# Reviewing an antibody Fv against a SUI1 domain

The starting design is an antibody Fv that meets two neighbouring surfaces of a SUI1 domain-containing protein from a Marinimicrobia bacterium. Its heavy chain lies against loops and strands, its light chain against helices. All structures and binding effects here are predictions, and no design has been made or tested.

Target: MEEIPNREQNLRIHLDRKVGGKVLTVIRGYRGTSERLKELGKYLRSSCSTGGSVKNNEILIQGNFREKVRDLLQTKGYQAKLSGG

Starting design: VH: EVQLQESGPSLVKPSQTLSLTCSVTGDSIAYGNWSWIRKFPGNKLEYMGYISYDGGAKYHPSLKSRISITRDTSKNQYYLQLNSVTTEDTATYYCARLPSSYWGQGTSVTVSS VL: DIVLTQSPATLSVTPGDSVSLSCRASQSVEHHLHWYQQKSHESPRLLIKYARLLASGIPSRFSGSGSGTDFTLSINSVETEDFGMYFCQQDYNSPSTFGGGTKLEIK

Predicted complex (target, then binder):
């Protein structure tokens, strides 16, 4: 099964600090099609007014938007938790 | 925890430029979007604009001709400049990260001769 | 600009009453509608984010509902500390806008 209902996804939201002082918000754990993941990535980038990409079944959002991303995902019906700390 | 604090003059004369500073602690302003909001007498709130994580700013269209929002990431501060003020700009000014409860305490600015 | 119309302008209640505050958007904001409380001499406090998500530290007597254009903030059994101003805010379309507010006051 390539797609599951949003409520059955268990997404994890990480903050990655990169060389050069850049920070990424990374969404992991998606189960489904690459097309649907890219659509979700576009929604999150647009809602955060920032750039990003989808790579290796992960959504990458430029900046520290962990809390905002969690809220946006929950509004779409996903189970989403902040990881790390 | 993120904390914001506004600073600047409490009185500005008409036609002058209002300049305010927001000092941020607990997070880097380079990593998010940071807003200015004002509250007029009569409890009306206006979203003025924000500065984004990459230093670009977006403004309310009604203010675009006279507003500037800038930042200094080395000081972890961002700034409001509002040119050509009138008495209608009298308000309490807040810096904030929205949507959240991370708002400064607000600074009251009166525009008066 | 998306206009948010809050009603009523003033709501007078006795502690213990349950109340609903309305926010109507001039066009759809989907779920991008947030509710704030502001008491005298304080900064706004986030109550509800994204129409229905309770903000951290907010009592469960507060709840939000709605989507699209019609939104409701409900307070089940109003307590004395709940009196003050309530504002809705949308950040779906630029520019972000606030409603005109509802004053919740003691009867």

Numbering runs sequentially along each chain, without an antibody numbering scheme. Antibody residues carry a heavy-chain or light-chain label, and all others belong to the target.

Heavy-chain Tyr31, Asn33 and Arg97 hydrogen-bond to the target's backbone, while heavy-chain Tyr53 engages Thr50 and Gln62. Light-chain Tyr50 rests on the helix bearing Asp71, and light-chain Lys49 forms a salt bridge with that aspartate, though it also lies near the like-charged Arg70. Each mutant is compared with the baseline, the best design up to that point.

## 1. Heavy-chain Tyr31 and Tyr53

This mutant has tryptophan in place of heavy-chain Tyr31, which touches Gly21, Val23 and Asn64, and phenylalanine in place of heavy-chain Tyr53, which hydrogen-bonds to Thr50 and Gln62. Predicted affinity falls sharply, and no reliable pose emerges. Losing the hydroxyl at 53 may matter, but the mutations cannot be separated.

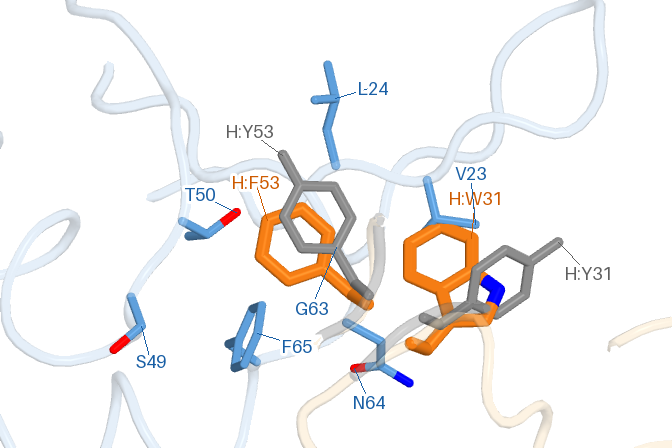
Heavy-chain Trp31 and Phe53 overlaid on the baseline pose near Val23, Thr50 and Asn64, with old side chains gray, new ones orange and target residues blue. Here and below, any dashes link polar atoms that lie close in one sampled model; a bond that most other predictions lack is treated as absent in the text.

## 2. Heavy-chain Tyr50

Tryptophan goes in place of heavy-chain Tyr50, which only grazes Ser49. Predicted affinity holds level. The larger ring packs against Ser49, apparently to little benefit, and the baseline stays.

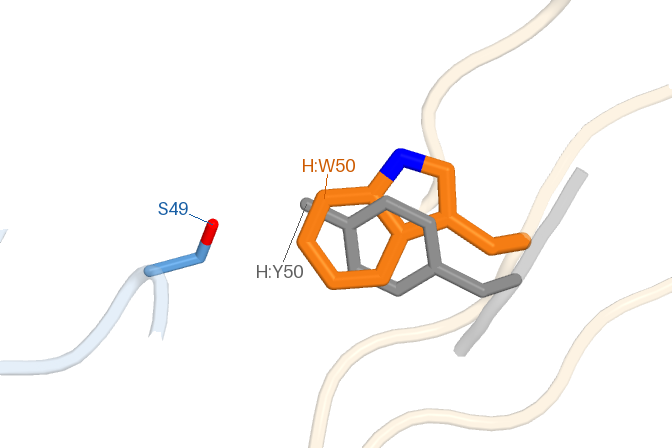
Tryptophan at heavy-chain 50, beside Ser49.

## 3. Light-chain Tyr50

Here tryptophan stands in place of light-chain Tyr50, which rests on Asp71, Leu72 and Thr75. The result is a steep fall in predicted affinity, with no dependable pose. This helix surface may lack room for a double ring.

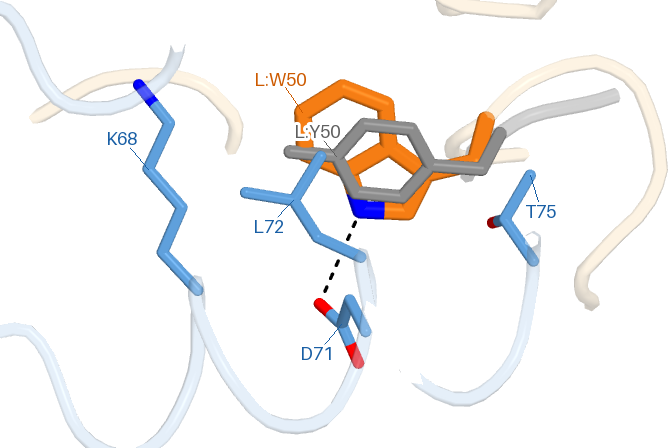
Tryptophan at light-chain 50, with Lys68, Asp71, Leu72 and Thr75.

## 4. Heavy-chain Gly32 and light-chain Leu53

The mutations are histidine in place of heavy-chain Gly32, which brushes Phe65, and serine in place of light-chain Leu53, which lies against Asp71. Predicted affinity falls, and the pose is uncertain. Crowding by histidine or lost leucine packing could be responsible.

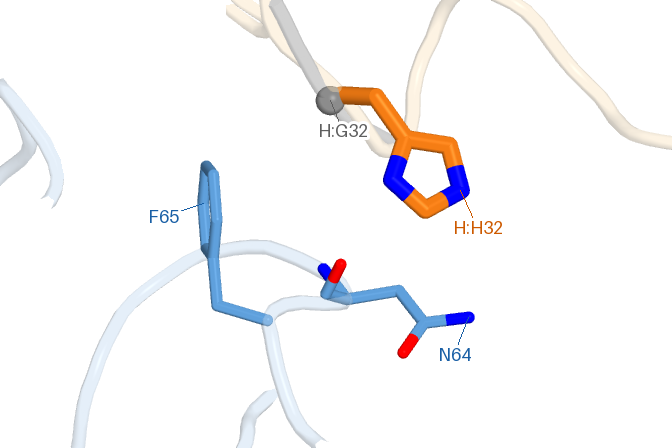
Histidine at heavy-chain 32, near Asn64 and Phe65.

## 5. Heavy-chain Asn33

Heavy-chain Asn33 hydrogen-bonds to the Cys48 backbone and leans on Phe65. With phenylalanine in its place, predicted affinity falls a long way and the Fv cannot be placed with confidence. Phenylalanine has no polar group to offer that backbone, a likely cause.

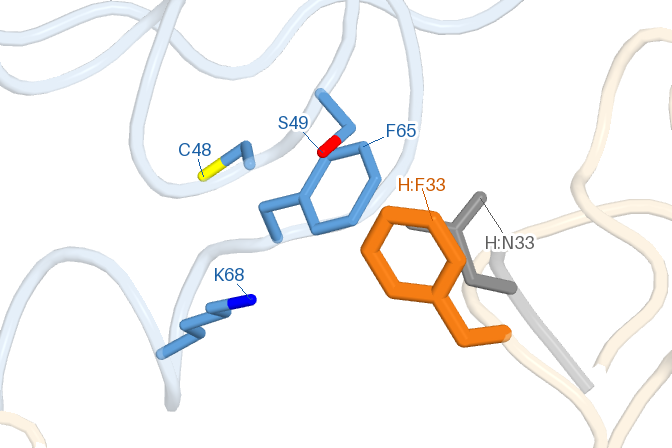
Phenylalanine at heavy-chain 33, among Cys48, Ser49, Phe65 and Lys68.

## 6. Heavy-chain Asn33 and light-chain His31

This mutant pairs histidine in place of the same heavy-chain Asn33 with isoleucine in place of light-chain His31, which contacts Thr75. Predicted affinity falls. Histidine can still hydrogen-bond in principle, but without a trustworthy pose neither mutation can be singled out.

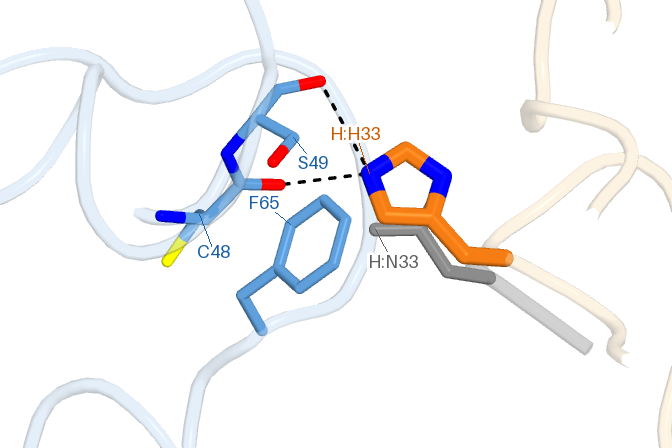
Histidine at heavy-chain 33, with Cys48, Ser49 and Phe65.

## 7. Heavy-chain Gly32 and light-chain Leu53

Asparagine comes in place of heavy-chain Gly32, near Phe65, and proline in place of light-chain Leu53, on Asp71. Predicted affinity is essentially unchanged, so neither is kept.

The asparagine bonds to the Asn64 backbone and packs on Phe65, and heavy-chain Tyr50 gains contact with Ser49. However, proline leaves Asp71, and hydrogen bonds from heavy-chain Tyr53 to Thr50 and heavy-chain Arg97 to Asn64 disappear. Gains and losses may cancel.

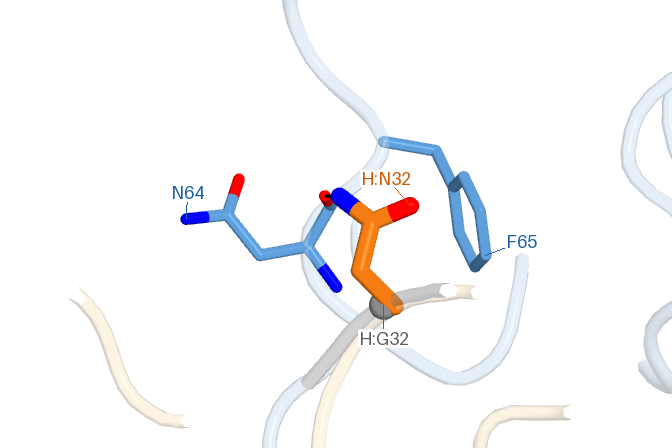
Asparagine at heavy-chain 32, next to Asn64 and Phe65.

## 8. Light-chain Arg52

Phenylalanine goes in place of light-chain Arg52, which has no lasting target contact. Predicted affinity rises, making this the new baseline. The ring settles on Thr75 as light-chain His31 draws back from it. A flat, nonpolar face probably covers the threonine's methyl group better than a flexible, charged arginine can.

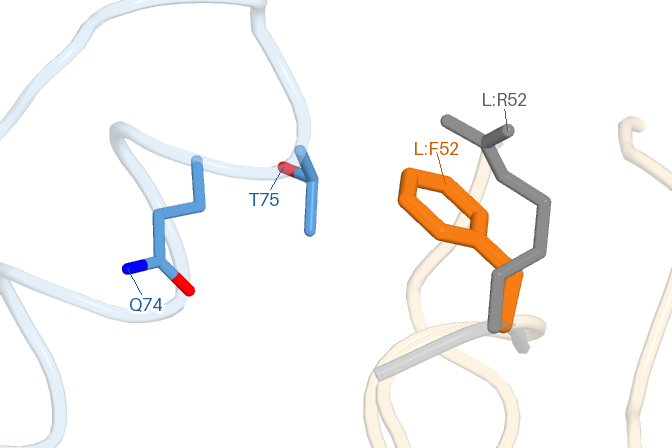
Phenylalanine at light-chain 52, beside Gln74 and Thr75.

## 9. Heavy-chain Gly32 and Tyr53

This mutant carries arginine in place of heavy-chain Gly32, by Phe65, and phenylalanine in place of heavy-chain Tyr53, the partner of Thr50 and Gln62. Predicted affinity falls.

The arginine packs on Asn64 and forms a salt bridge with Glu67, while the phenylalanine touches Thr50, Gln62, Gly63 and Phe65. These gains may not repay the missing tyrosine hydrogen bonds and the lost packing of light-chain His32 on Tyr43.

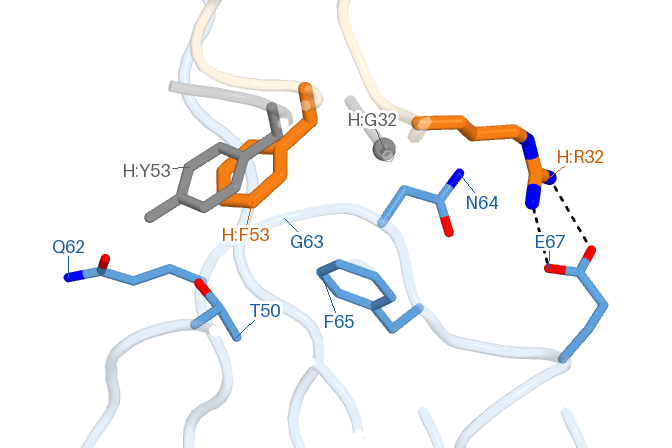
Heavy-chain Arg32 and Phe53, with Thr50, Gln62, Asn64, Phe65 and Glu67.

## 10. Light-chain His31 and Phe52

Leucine is put in place of light-chain His31, now barely reaching Thr75, and serine in place of light-chain Phe52, which covers it. A large fall in predicted affinity follows, with no settled pose. Uncovering Thr75 plausibly contributes, although the leucine may also hurt.

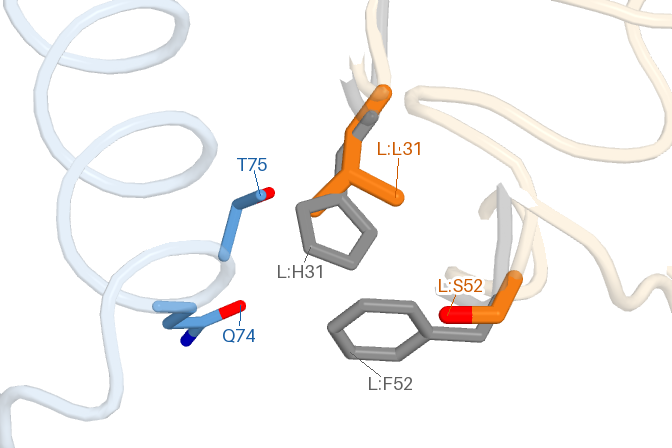
Light-chain Leu31 and Ser52, near Gln74 and Thr75.

## 11. Light-chain Asp91

The mutation is asparagine in place of light-chain Asp91, which only skims Lys68. Predicted affinity falls heavily, and the pose becomes unreliable. So faint a contact does not explain this, though the negative charge may help offset the lysine or organize the antibody's loops.

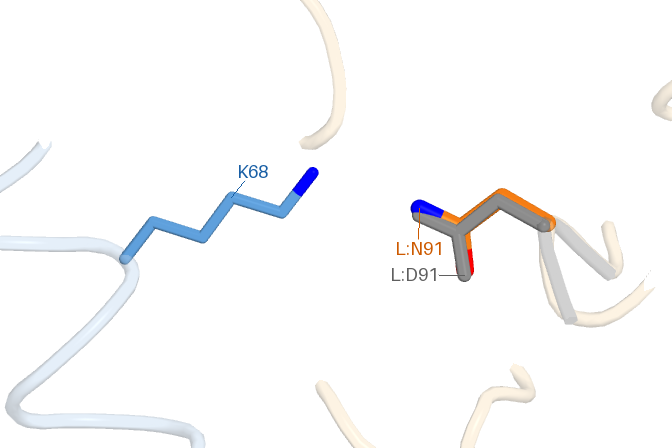
Asparagine at light-chain 91, near Lys68.

## 12. Heavy-chain Tyr53 and light-chain Leu53

This mutant has tryptophan in place of heavy-chain Tyr53, at Thr50 and Gln62, and proline in place of light-chain Leu53, at Asp71. Predicted affinity falls far, leaving no credible pose. Since mutant 7 tolerated the proline, suspicion leans toward the bulky tryptophan.

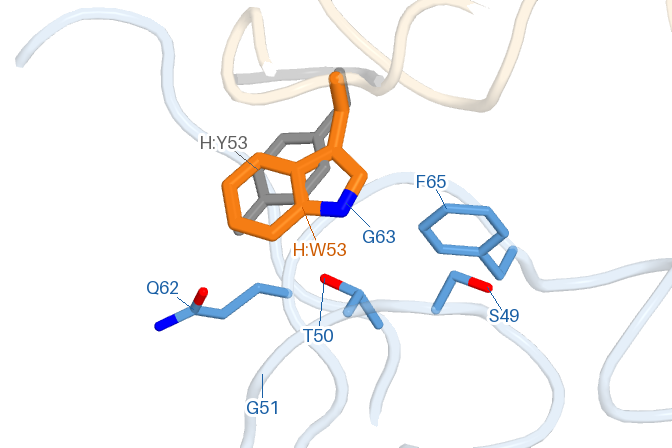
Tryptophan at heavy-chain 53, overlaid on the baseline pose near Thr50, Gln62 and Phe65.

## 13. Heavy-chain Tyr53

With serine in place of heavy-chain Tyr53, which bonds to Thr50 and Gln62, predicted affinity barely moves. Serine keeps the Thr50 hydrogen bond and gives up Gln62, suggesting that a hydroxyl can serve without the ring. The baseline retains tyrosine.

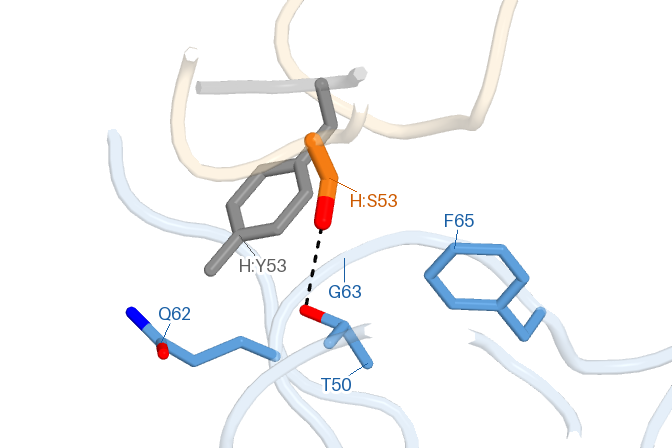
Serine at heavy-chain 53, with Thr50, Gln62, Gly63 and Phe65.

## 14. Heavy-chain Tyr31 and Asn33

Tryptophan goes in place of heavy-chain Tyr31, at Gly21, Val23 and Asn64, and histidine in place of heavy-chain Asn33, at Cys48 and Phe65. Predicted affinity rises, and both join the baseline.

Each keeps its predecessor's contacts. Tryptophan adds packing on Asn64, and histidine adds packing and a backbone hydrogen bond at Ser49, although light-chain His32 stops packing on Tyr43. Extra surface with polar bonds preserved probably explains the pair's gain. Their poorer showing in mutants 1 and 6 may reflect their partners or the earlier baseline.

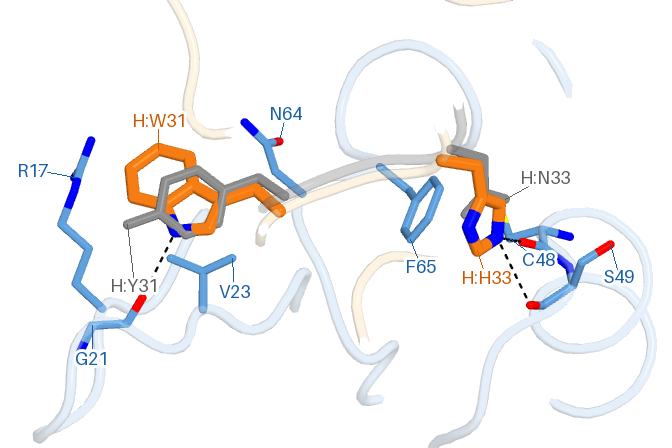
Heavy-chain Trp31 and His33, with Gly21, Val23, Cys48, Ser49, Asn64 and Phe65.

## 15. Heavy-chain Tyr53

Arginine stands in place of heavy-chain Tyr53, which packs against and bonds to Thr50 and Gln62. Predicted affinity falls steeply. Arginine keeps both hydrogen bonds and adds one to the Gln62 backbone, but its Thr50 packing is gone, as is that of heavy-chain His33 on Ser49. The contacts hardly explain so large a loss; burying a charge among neutral residues may be costly.

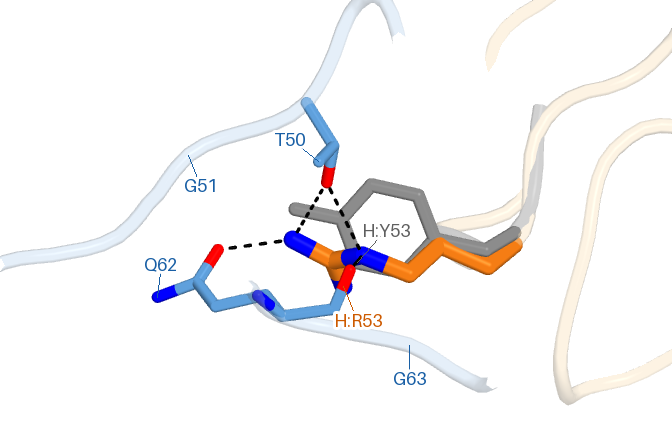
Arginine at heavy-chain 53, with Thr50, Gly51, Gln62 and Gly63.

## 16. Light-chain His32 and Asn93

The mutations are phenylalanine in place of light-chain His32, which hydrogen-bonds to Tyr43, and serine in place of light-chain Asn93, which makes no regular target contact. Predicted affinity falls. Phenylalanine packs on Tyr43, Ser47 and Leu72 but cannot make the hydrogen bond. That is the likelier cause, since the serine also stays clear of the target.

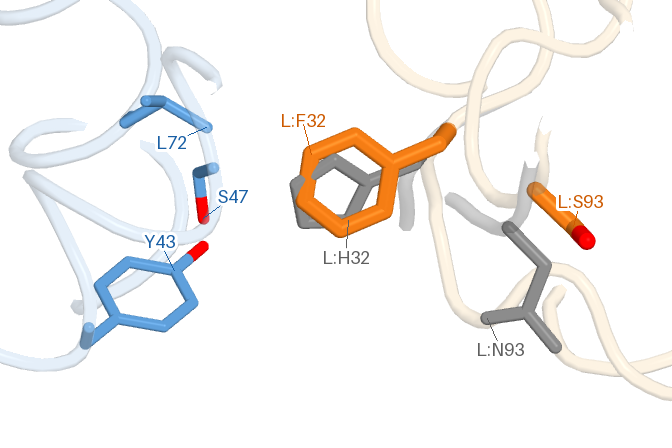
Light-chain Phe32 and Ser93, with Tyr43, Ser47 and Leu72.

## 17. Heavy-chain Gly32

This mutant has only asparagine in place of heavy-chain Gly32, which brushes Phe65. Predicted affinity rises, and the baseline takes it on. The compact amide bonds to the Asn64 backbone and packs on Phe65, probably filling a gap that glycine leaves. In mutant 7, the proline or the earlier baseline may have masked this benefit.

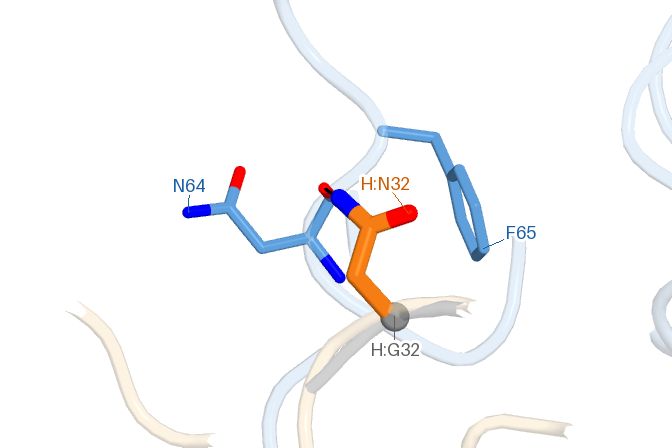
Asparagine at heavy-chain 32, with Asn64 and Phe65.

## 18. Heavy-chain Ser28 and light-chain Ser96

Isoleucine comes in place of heavy-chain Ser28 and tyrosine in place of light-chain Ser96; neither serine steadily touches the target. Predicted affinity rises, and both are kept. Tyrosine reaches Ser49 with a hydrogen bond, while isoleucine makes no lasting contact and heavy-chain Tyr53 loses its Thr50 bond. The tyrosine's reach is the likelier explanation, though it is not tried alone.

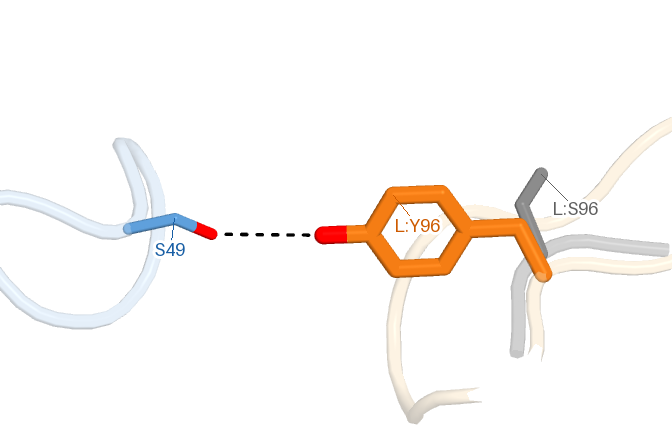
Tyrosine at light-chain 96, beside Ser49.

## The final design

Mutant 18 is the best overall, with a confidently modelled interface and predicted affinity far above the start. It carries heavy-chain Ile28, Trp31, Asn32 and His33, and light-chain Phe52 and Tyr96. In this model heavy-chain Trp31 also lies against Arg17, and heavy-chain Arg97 forms a salt bridge with Glu67.

Final design: VH: EVQLQESGPSLVKPSQTLSLTCSVTGDIIAWNHWSWIRKFPGNKLEYMGYISYDGGAKYHPSLKSRISITRDTSKNQYYLQLNSVTTEDTATYYCARLPSSYWGQGTSVTVSS VL: DIVLTQSPATLSVTPGDSVSLSCRASQSVEHHLHWYQQKSHESPRLLIKYAFLLASGIPSRFSGSGSGTDFTLSINSVETEDFGMYFCQQDYNSPYTFGGGTKLEIK

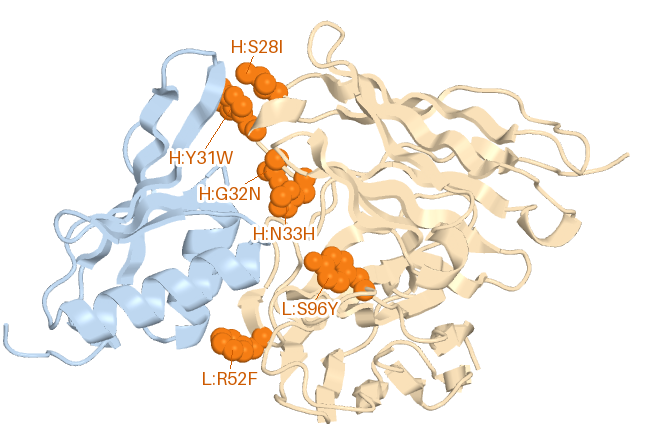
The final complex, with the target pale blue, the Fv pale orange and the mutated side chains as orange spheres.

## What the target wants

Along the target's loops, the predictions favor side chains that both pack and hydrogen-bond to exposed backbone. Heavy-chain Trp31 serves Gly21 and Val23, the compact heavy-chain Asn32 serves Asn64 and Phe65, and heavy-chain His33 serves Cys48 and Ser49. Light-chain Tyr96 can also reach Ser49. Near Thr50 and Gln62, heavy-chain 53 does best with a neutral, hydroxyl-bearing residue, either tyrosine or serine.

On the helices, they favor light-chain Tyr50 and Phe52 covering Thr75, light-chain Lys49 and Leu53 against Asp71, and a hydrogen-bonding residue at light-chain 32 for Tyr43.

They disfavor phenylalanine at heavy-chain 33, arginine at heavy-chain 53, tryptophan at light-chain 50 and neutralizing light-chain Asp91. Extra packing that costs a hydrogen bond generally looks a poor trade, and mutations judged only in pairs deserve a separate look.